Scientist: The target is a DUF3572 family protein from Sphingosinicellaceae: MGQGGHERTAPPAEGAANEAWDVLMLRALAVIVAEEHLRSRFLALTGYTPHDLVARAGRPDLRHAVADFLAGHEPDLRFVAARLGLEPRRLCAPC

The starting nanobody, numbered sequentially along its chain, is: QVQLVESGGGLVQAGGSLRLSCAASGFTDPIQFVYWYRQAPGKEREWVAAILLVFDATEYADSVKGRFTISRDNAKNTVYLQMNSLKPEDTAVYYCYVISPREYWGQGTQVTVSA

Predicted complex (target, then binder):
């Protein structure tokens, strides 16, 4: 348990296995948008606009797009996983 | 070290306004997504508004569109939720939620709207 209300009910222990998939995809997206070249490539490949990223954050289509982006390029998958402190397979549901 | 500090909650009559603040400090990575959630007694926490800071892109839940506005102050690393035309149904604890890249929740600030 982190400090009062700063984290969910249980703090993730550097990618704890019980982290919900929806939150995990959103965290991955945050890493992607923070890195300019990943951000640019993600938007170009998906056709999403910046508004779409906010509007669709809770939707399955955006989560699938994040997962597909990572599954489609292993160096990006490994980069994002490292920034999240996770094994790459945690970000790739078919893996 | 990482802190999200919420403020601006209180008691207000229906039709009134409040401005909530979420001040962020101690983050080592740029903050990207900032969300406002709320939770009324006996209900599940619900999303209210979001901003993607790198683009200033915003979105709102249908229940608050046209009444609530999320904004930011670049110099203060602070995100605001301006709440206008408040209704008793808006009564809740309001939470700031940040992803950078771990998730962080604020402590919550109580908003009470009396009839």
């Amino acid at each position: 348990m982190g400090q009062g209300g700063h984290e969910r009910t249980a703090p993730p222990a550097e990618g704890a296995a019980n982290e919900a998939w929806d939150v995990l995809m959103l965290r991955a997206l945050a890493v992607i948008v923070a890195e300019e070249h990943l951000r640019s490539r993600f938007l170009a490949l998906t056709g999403y606009t910046p508004h779409d990223l906010v509007a669709r954050a809770g939707r399955p289509d955006l989560r699938h797009a994040v997962a597909d982006f990572l599954a489609g390029h292993e160096p990006d998958l490994r980069f994002v996983a490292a920034r999240l402190g996770l094994e790459p397979r945690r970000l790739c549901a078919p893996c | 070290q990482v802190q999200l500090v919420e403020s601006g909650g209180g008691l207000v009559q229906a039709g009134g306004s409040l401005r909530l603040s979420c001040a962020a400090s101690g983050f080592t990575d740029p903050i990207q997504f900032v969300y406002w959630y709320r939770q009324a007694p006996g209900k599940e926490r619900e999303w209210v508004a979001a901003i993607l800071l790198v683009f200033d892109a915003t979105e709102y839940a249908d229940s608050v569109k046209g009444r609530f506005t999320i904004s930011r102050d670049n110099a203060k690393n602070t995100v605001y939720l301006q709440m206008n035309s408040l209704k008793p149904e808006d009564t809740a604890v309001y939470y700031c939620y940040v992803i950078s890249p771990r998730e962080y929740w604020g402590q919550g600030t109580q908003v009470t709207v009396s009839a």

Colleague: Everything I say about structures and binding comes from computed predictions, not measurements.

Scientist: Is F33M+A50L+F55I in the binder predicted to be a help, a hindrance, or neither?

Colleague: A major hindrance. Originally, F33 in CDR1 rests against target L29 and A30. In CDR2, A50 grazes target V54, and F55 meets target R39 and P50. The variant has no reliable modelled placement. Losing aromatic surface could matter, but the three swaps can't be separated.

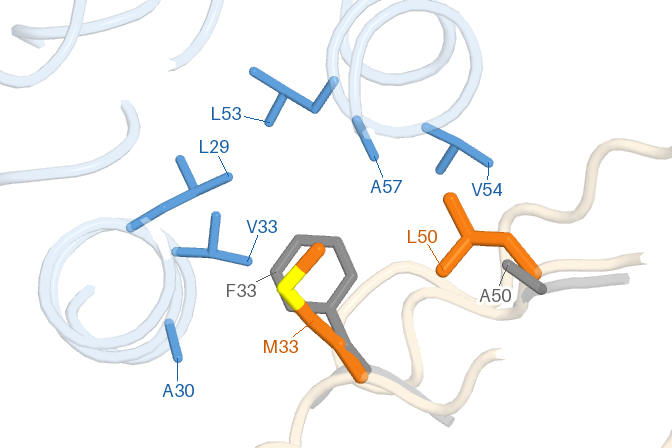
F33M and A50L near target L29, A30 and V54, with old side chains gray, new ones orange and target residues blue. Each close-up shows one of several predicted models, with close polar atoms joined by dashes; some don't hold up in repeat predictions, and the text doesn't count them.

Scientist: Would L52F+Y104L be expected to bind weaker or stronger than the current lead, our starting design?

Colleague: Weaker, most likely. At CDR2 position 52, phenylalanine touches target L53 and V54 just as leucine does, while CDR3 position 104 makes no lasting contact either way. The binder shifts, bringing its E103 against target V23. The larger ring may fit less comfortably.

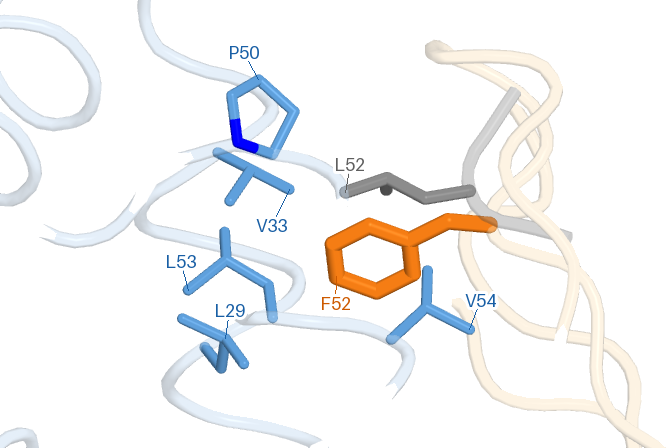
L52F beside target L53 and V54.

Scientist: Would the binder do better or worse after F33P+R102L?

Colleague: Much worse, by prediction, with no trustworthy pose. R102 in CDR3 only brushes target R27 to begin with, so I suspect the proline, which removes the ring lying on target L29 and A30 and constrains the backbone.

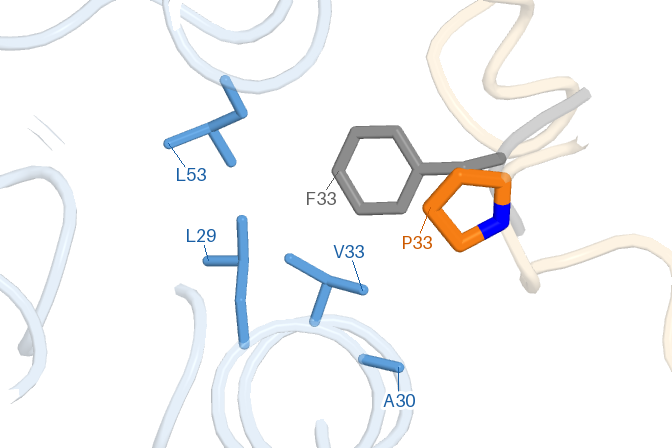
F33P near target L29 and A30.

Scientist: How does F33V+E103M+Y104W change the computed affinity?

Colleague: It lowers it sharply, and the placement becomes uncertain. Binder E103 starts near the like-charged target E19, so methionine could relieve some repulsion, while Y104 has no stable contact to lose. Every replacement of F33 so far accompanies a collapse, suggesting that its ring matters, though it never changes alone.

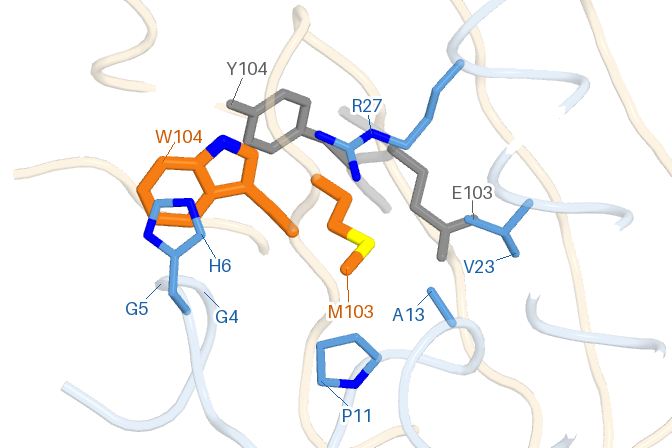
E103M and Y104W with target P11, V23 and R27.

Scientist: Characterise the predicted outcome of L52F+Y97F+Y104F.

Colleague: Severely impaired binding is expected, without a dependable pose. Binder L52 normally meets target L53 and V54, Y97 in CDR3 skims target V23, and Y104 has no regular partner. This is another setback involving L52F, but the lost tyrosine hydroxyls may contribute too.

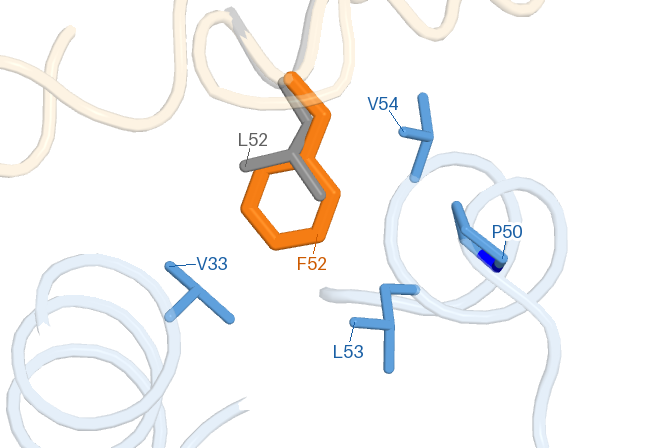
L52F with target P50, L53 and V54.

Scientist: What's the predicted verdict on A57S+R102N?

Colleague: A big help, and it becomes the current lead. In CDR2, A57 only skims target P50, H51 and V54, whereas serine settles against that valine. N102 hydrogen-bonds to target R27, which R102 hardly reaches. Removing a positive charge near an arginine plausibly helps, though either swap could drive the gain.

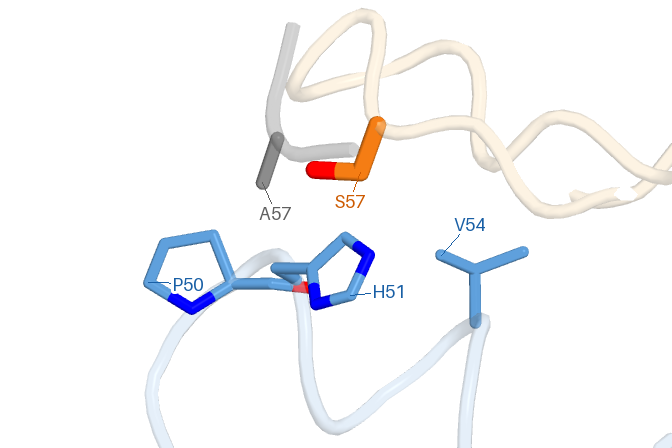
A57S beside target P50, H51 and V54.

Scientist: Is Q32R+S57A predicted to bind weaker or stronger than the current lead?

Colleague: Far weaker, most likely. Q32 in CDR1 lies along target A30, V33 and A34, and arginine loses A30. Binder residue 57 trades target V54 for P50. As the pose moves, binder Y35 reaches target A57 and W105 reaches target P11, but F33 and Y35 both leave target L26. Giving up that hydrophobic contact may be the cost.

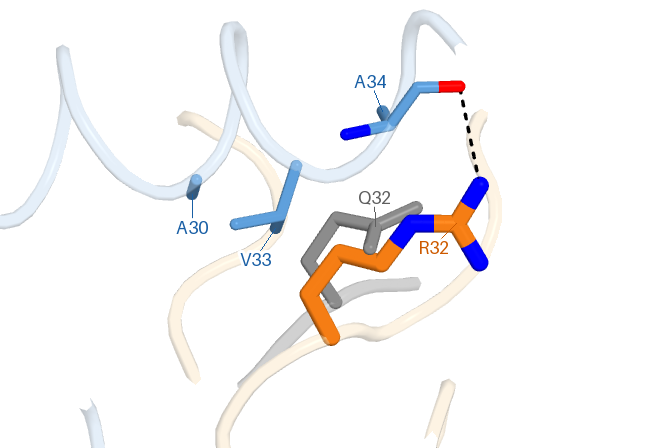
Q32R near target A30, V33 and A34.

Scientist: Is the modelled binding better or worse after Q32I+P101A?

Colleague: Better, in the prediction, so both swaps carry forward. Isoleucine keeps target A30, V33 and A34, a nonpolar patch that should suit it. In CDR3, A101 gives up proline's contacts with target V31 and L84 but retains the backbone hydrogen bond to target R27, suggesting that those contacts are dispensable. Binder V54 also gains target V33.

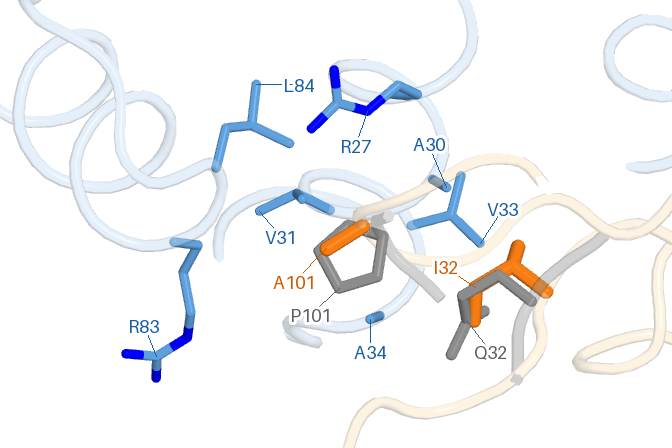
Q32I and P101A with target R27, A30, V33 and A34.

Scientist: How does I31P+I32Q+Y35F change the predicted affinity?

Colleague: It raises it, making this the current lead. All three sit in CDR1. Position 31 stays without a regular partner, and glutamine covers the same patch as isoleucine, so I32 isn't essential. Y35 touches target L26, while F35 also reaches target A10, P11 and A57. Dropping the hydroxyl may suit those nonpolar surroundings, though the credit isn't isolated. Binder T58 also gains a backbone hydrogen bond to target H51.

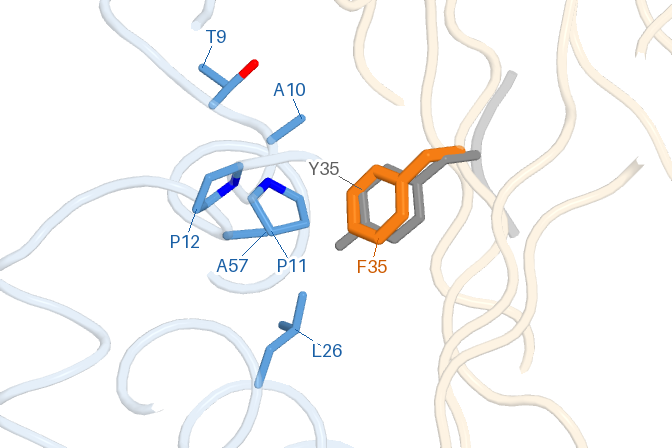
Y35F among target A10, P11, L26 and A57.

Scientist: Characterise the computed outcome of E59S+S100W.

Colleague: Greatly impaired binding, as modelled. E59 in CDR2 hydrogen-bonds to target H6 and H51. Serine, probably too short, loses both histidines and keeps only target V54 and A55. In CDR3, tryptophan at 100 merely grazes target R27 and A30, as serine does. Binder F33 and F35 also lose target L26.

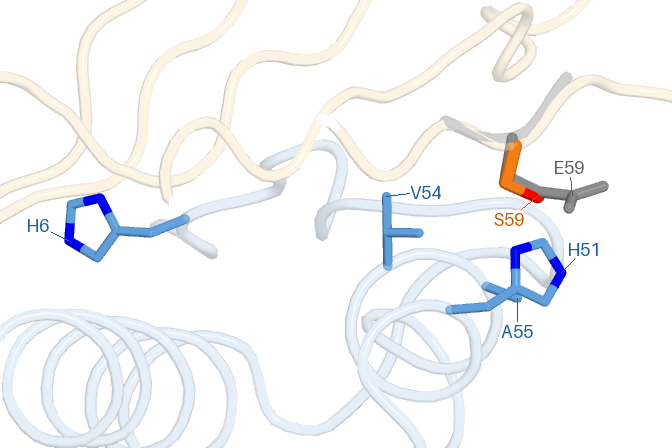
E59S with target H6, H51, V54 and A55.

Scientist: Is F55W+E103R predicted to help or hinder?

Colleague: Neither, really, so the current lead stays. Tryptophan keeps phenylalanine's contacts with target R39, L43 and P50 and adds L53. Binder R103 keeps target V23 and forms a salt bridge with target E14, while binder V54 loses target V33. The additions bring no evident net benefit.

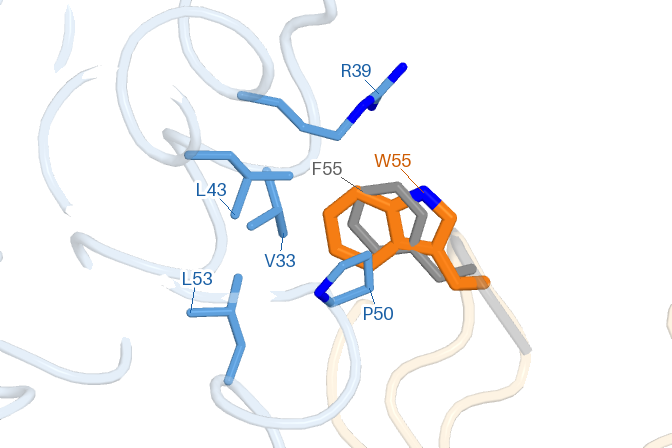
F55W near target R39, L43, P50 and L53.

Scientist: Would I51Q+Y97F+N102S be expected to bind weaker or stronger?

Colleague: Much weaker, the prediction says. CDR2 position 51 only brushes target V54 before and after, and the same now goes for position 102 and target R27. F97 loses tyrosine's contact with target P11, and binder F33 leaves target L26, although binder E103 gains a salt bridge to R27. Both rounds with Y97F fare badly, so the hydroxyl may matter. Glutamine at 51 could also disturb the nanobody's own core.

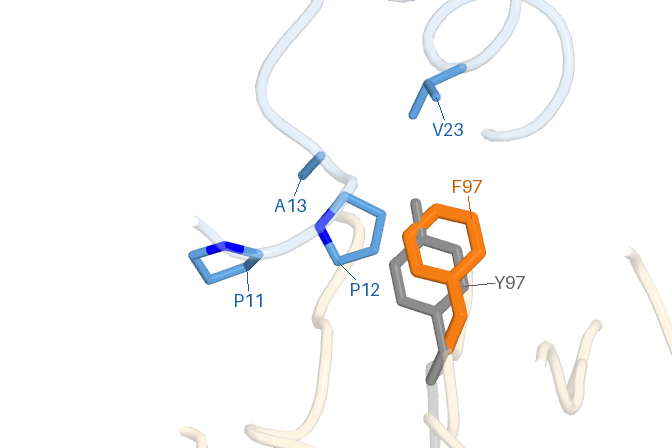
Y97F near target P11 and V23.

Scientist: Would the binder do better or worse after F35I+S57L?

Colleague: Worse, by prediction. Isoleucine holds none of the ring's contacts with target A10, P11, L26 and A57, so hydrophobicity alone seems insufficient. Binder L57 meets target P50 and H51 instead of V54. The pose shifts, separating binder F33 from target L26, binder V54 from target R39, and binder I99 from target R27.

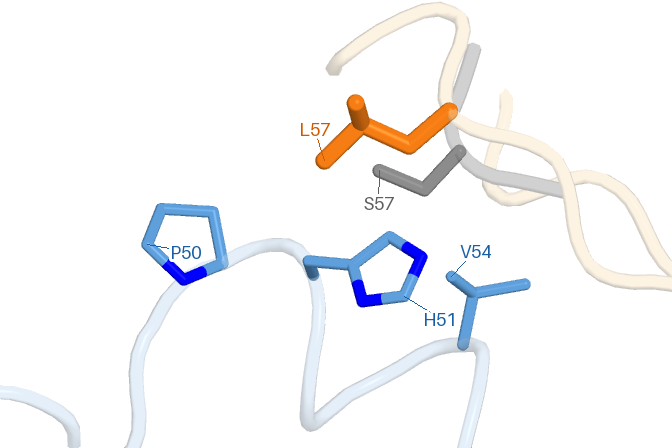
S57L beside target P50, H51 and V54.

Scientist: How does A50I+F55S change the modelled affinity?

Colleague: It probably leaves it unchanged. Binder I50 presses on target V54, which alanine only grazes, while S55 keeps target P50 but loses R39 and L43. Binder F33 gains target L53, F35 loses target A57, and binder V54 loses target V33. Either the changes offset each other or the ring at 55 contributes little.

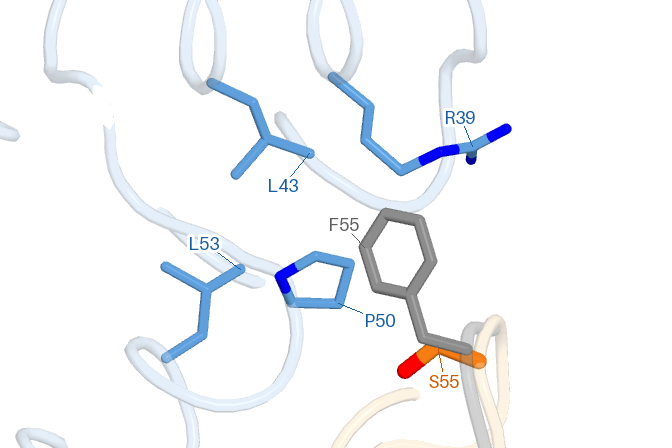
F55S with target R39, L43 and P50.

Scientist: Characterise the predicted outcome of V54Y+F55V+A101I.

Colleague: Roughly unchanged binding, as computed. In CDR2, Y54 keeps valine's contacts with target V33 and R39, and V55 retains only target P50. I101 preserves the backbone hydrogen bond to target R27. In a shifted pose, binder F33 and F35 lose target L26, and F33 loses A30 too. F33 gains target L53, and binder S57 hydrogen-bonds to target H51, which may compensate.

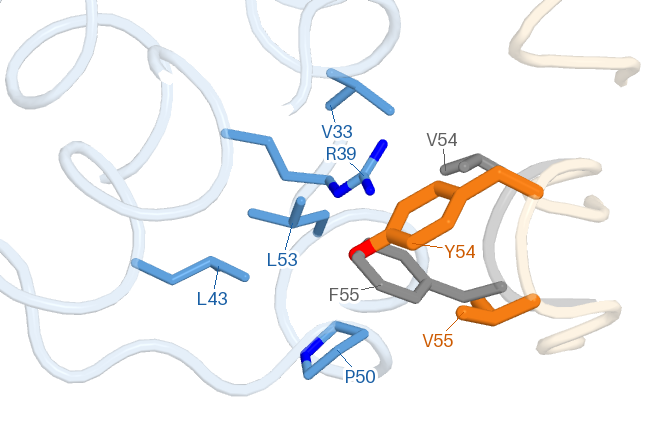
V54Y and F55V near target V33, R39 and P50.

Scientist: What's the computed verdict on I51F+V54W?

Colleague: A hindrance. Binder position 51 still hardly touches target V54, and tryptophan meets target V33 and R39 just as valine does. Binder F33 loses target L26 and A30, and F35 loses L26. The added bulk may displace them, but the previous round tolerates those same losses, so they aren't a full explanation.

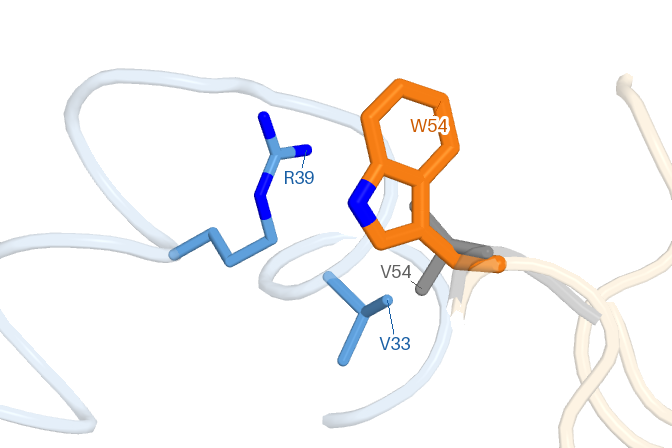
V54W beside target V33 and R39.

Scientist: Is L52V+N102V predicted to bind weaker or stronger than the current lead?

Colleague: Weaker, most likely. Binder L52 rests on target L53, whereas the shorter valine touches target V54 instead. Position 102 just skims target R27 either way. Binder F55 picks up target L53, but F33 loses target L26. With phenylalanine also faring poorly at 52, leucine may be the best-fitting size, although other swaps always accompany the change.

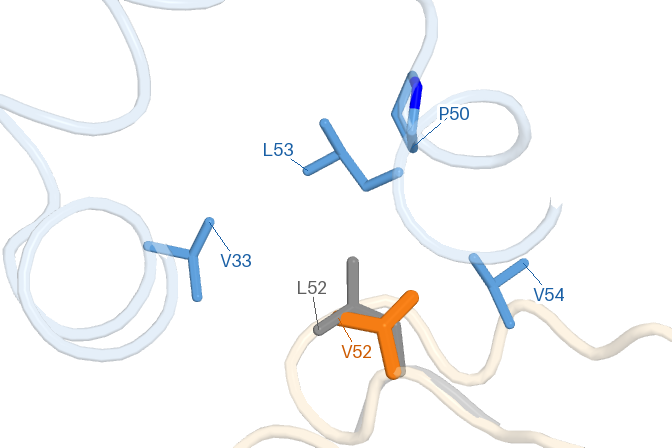
L52V near target L53 and V54.

Scientist: Which design comes out best overall?

Colleague: The one from round nine, carrying I31P+Y35F+A57S+P101A+R102N. It is predicted to bind far better than the start, with a confidently modelled interface. Its sequence is: QVQLVESGGGLVQAGGSLRLSCAASGFTDPPQFVFWYRQAPGKEREWVAAILLVFDSTEYADSVKGRFTISRDNAKNTVYLQMNSLKPEDTAVYYCYVISANEYWGQGTQVTVSA

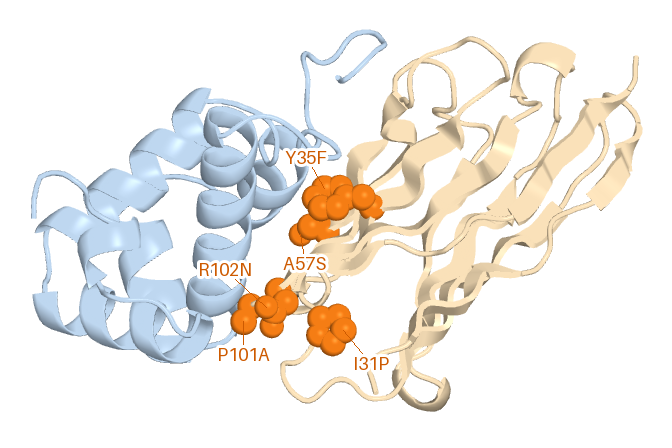
The whole final complex, with the target pale blue, the binder pale orange and side chains that differ from the start as orange spheres.

Scientist: So what does this target want from a binder?

Colleague: The predictions favor phenylalanines at binder positions 33 and 35 and isoleucine at 99, gathered around target L26. They favor leucine at 52 against target L53, serine at 57 against target V54, and glutamate at 59 reaching target H6 and H51. Binder Y97 and framework residues Y37 and W47 meet the target's loop from T9 to P11.

Position 32 accepts glutamine or isoleucine. Position 101 bonds to target R27 through its backbone, so alanine suffices, and asparagine is the favored neighbor at 102. Position 55 tolerates large and small side chains in the combinations seen.

The predictions argue against removing the rings at 33 and 35, resizing L52, shortening E59, dropping Y97's hydroxyl, or putting arginine at 32. Since the swaps always come in groups, these preferences are inferences. Extra bulk or a new salt bridge is no guarantee of better predicted binding, and variants that lose contact with target L26 usually fare worse.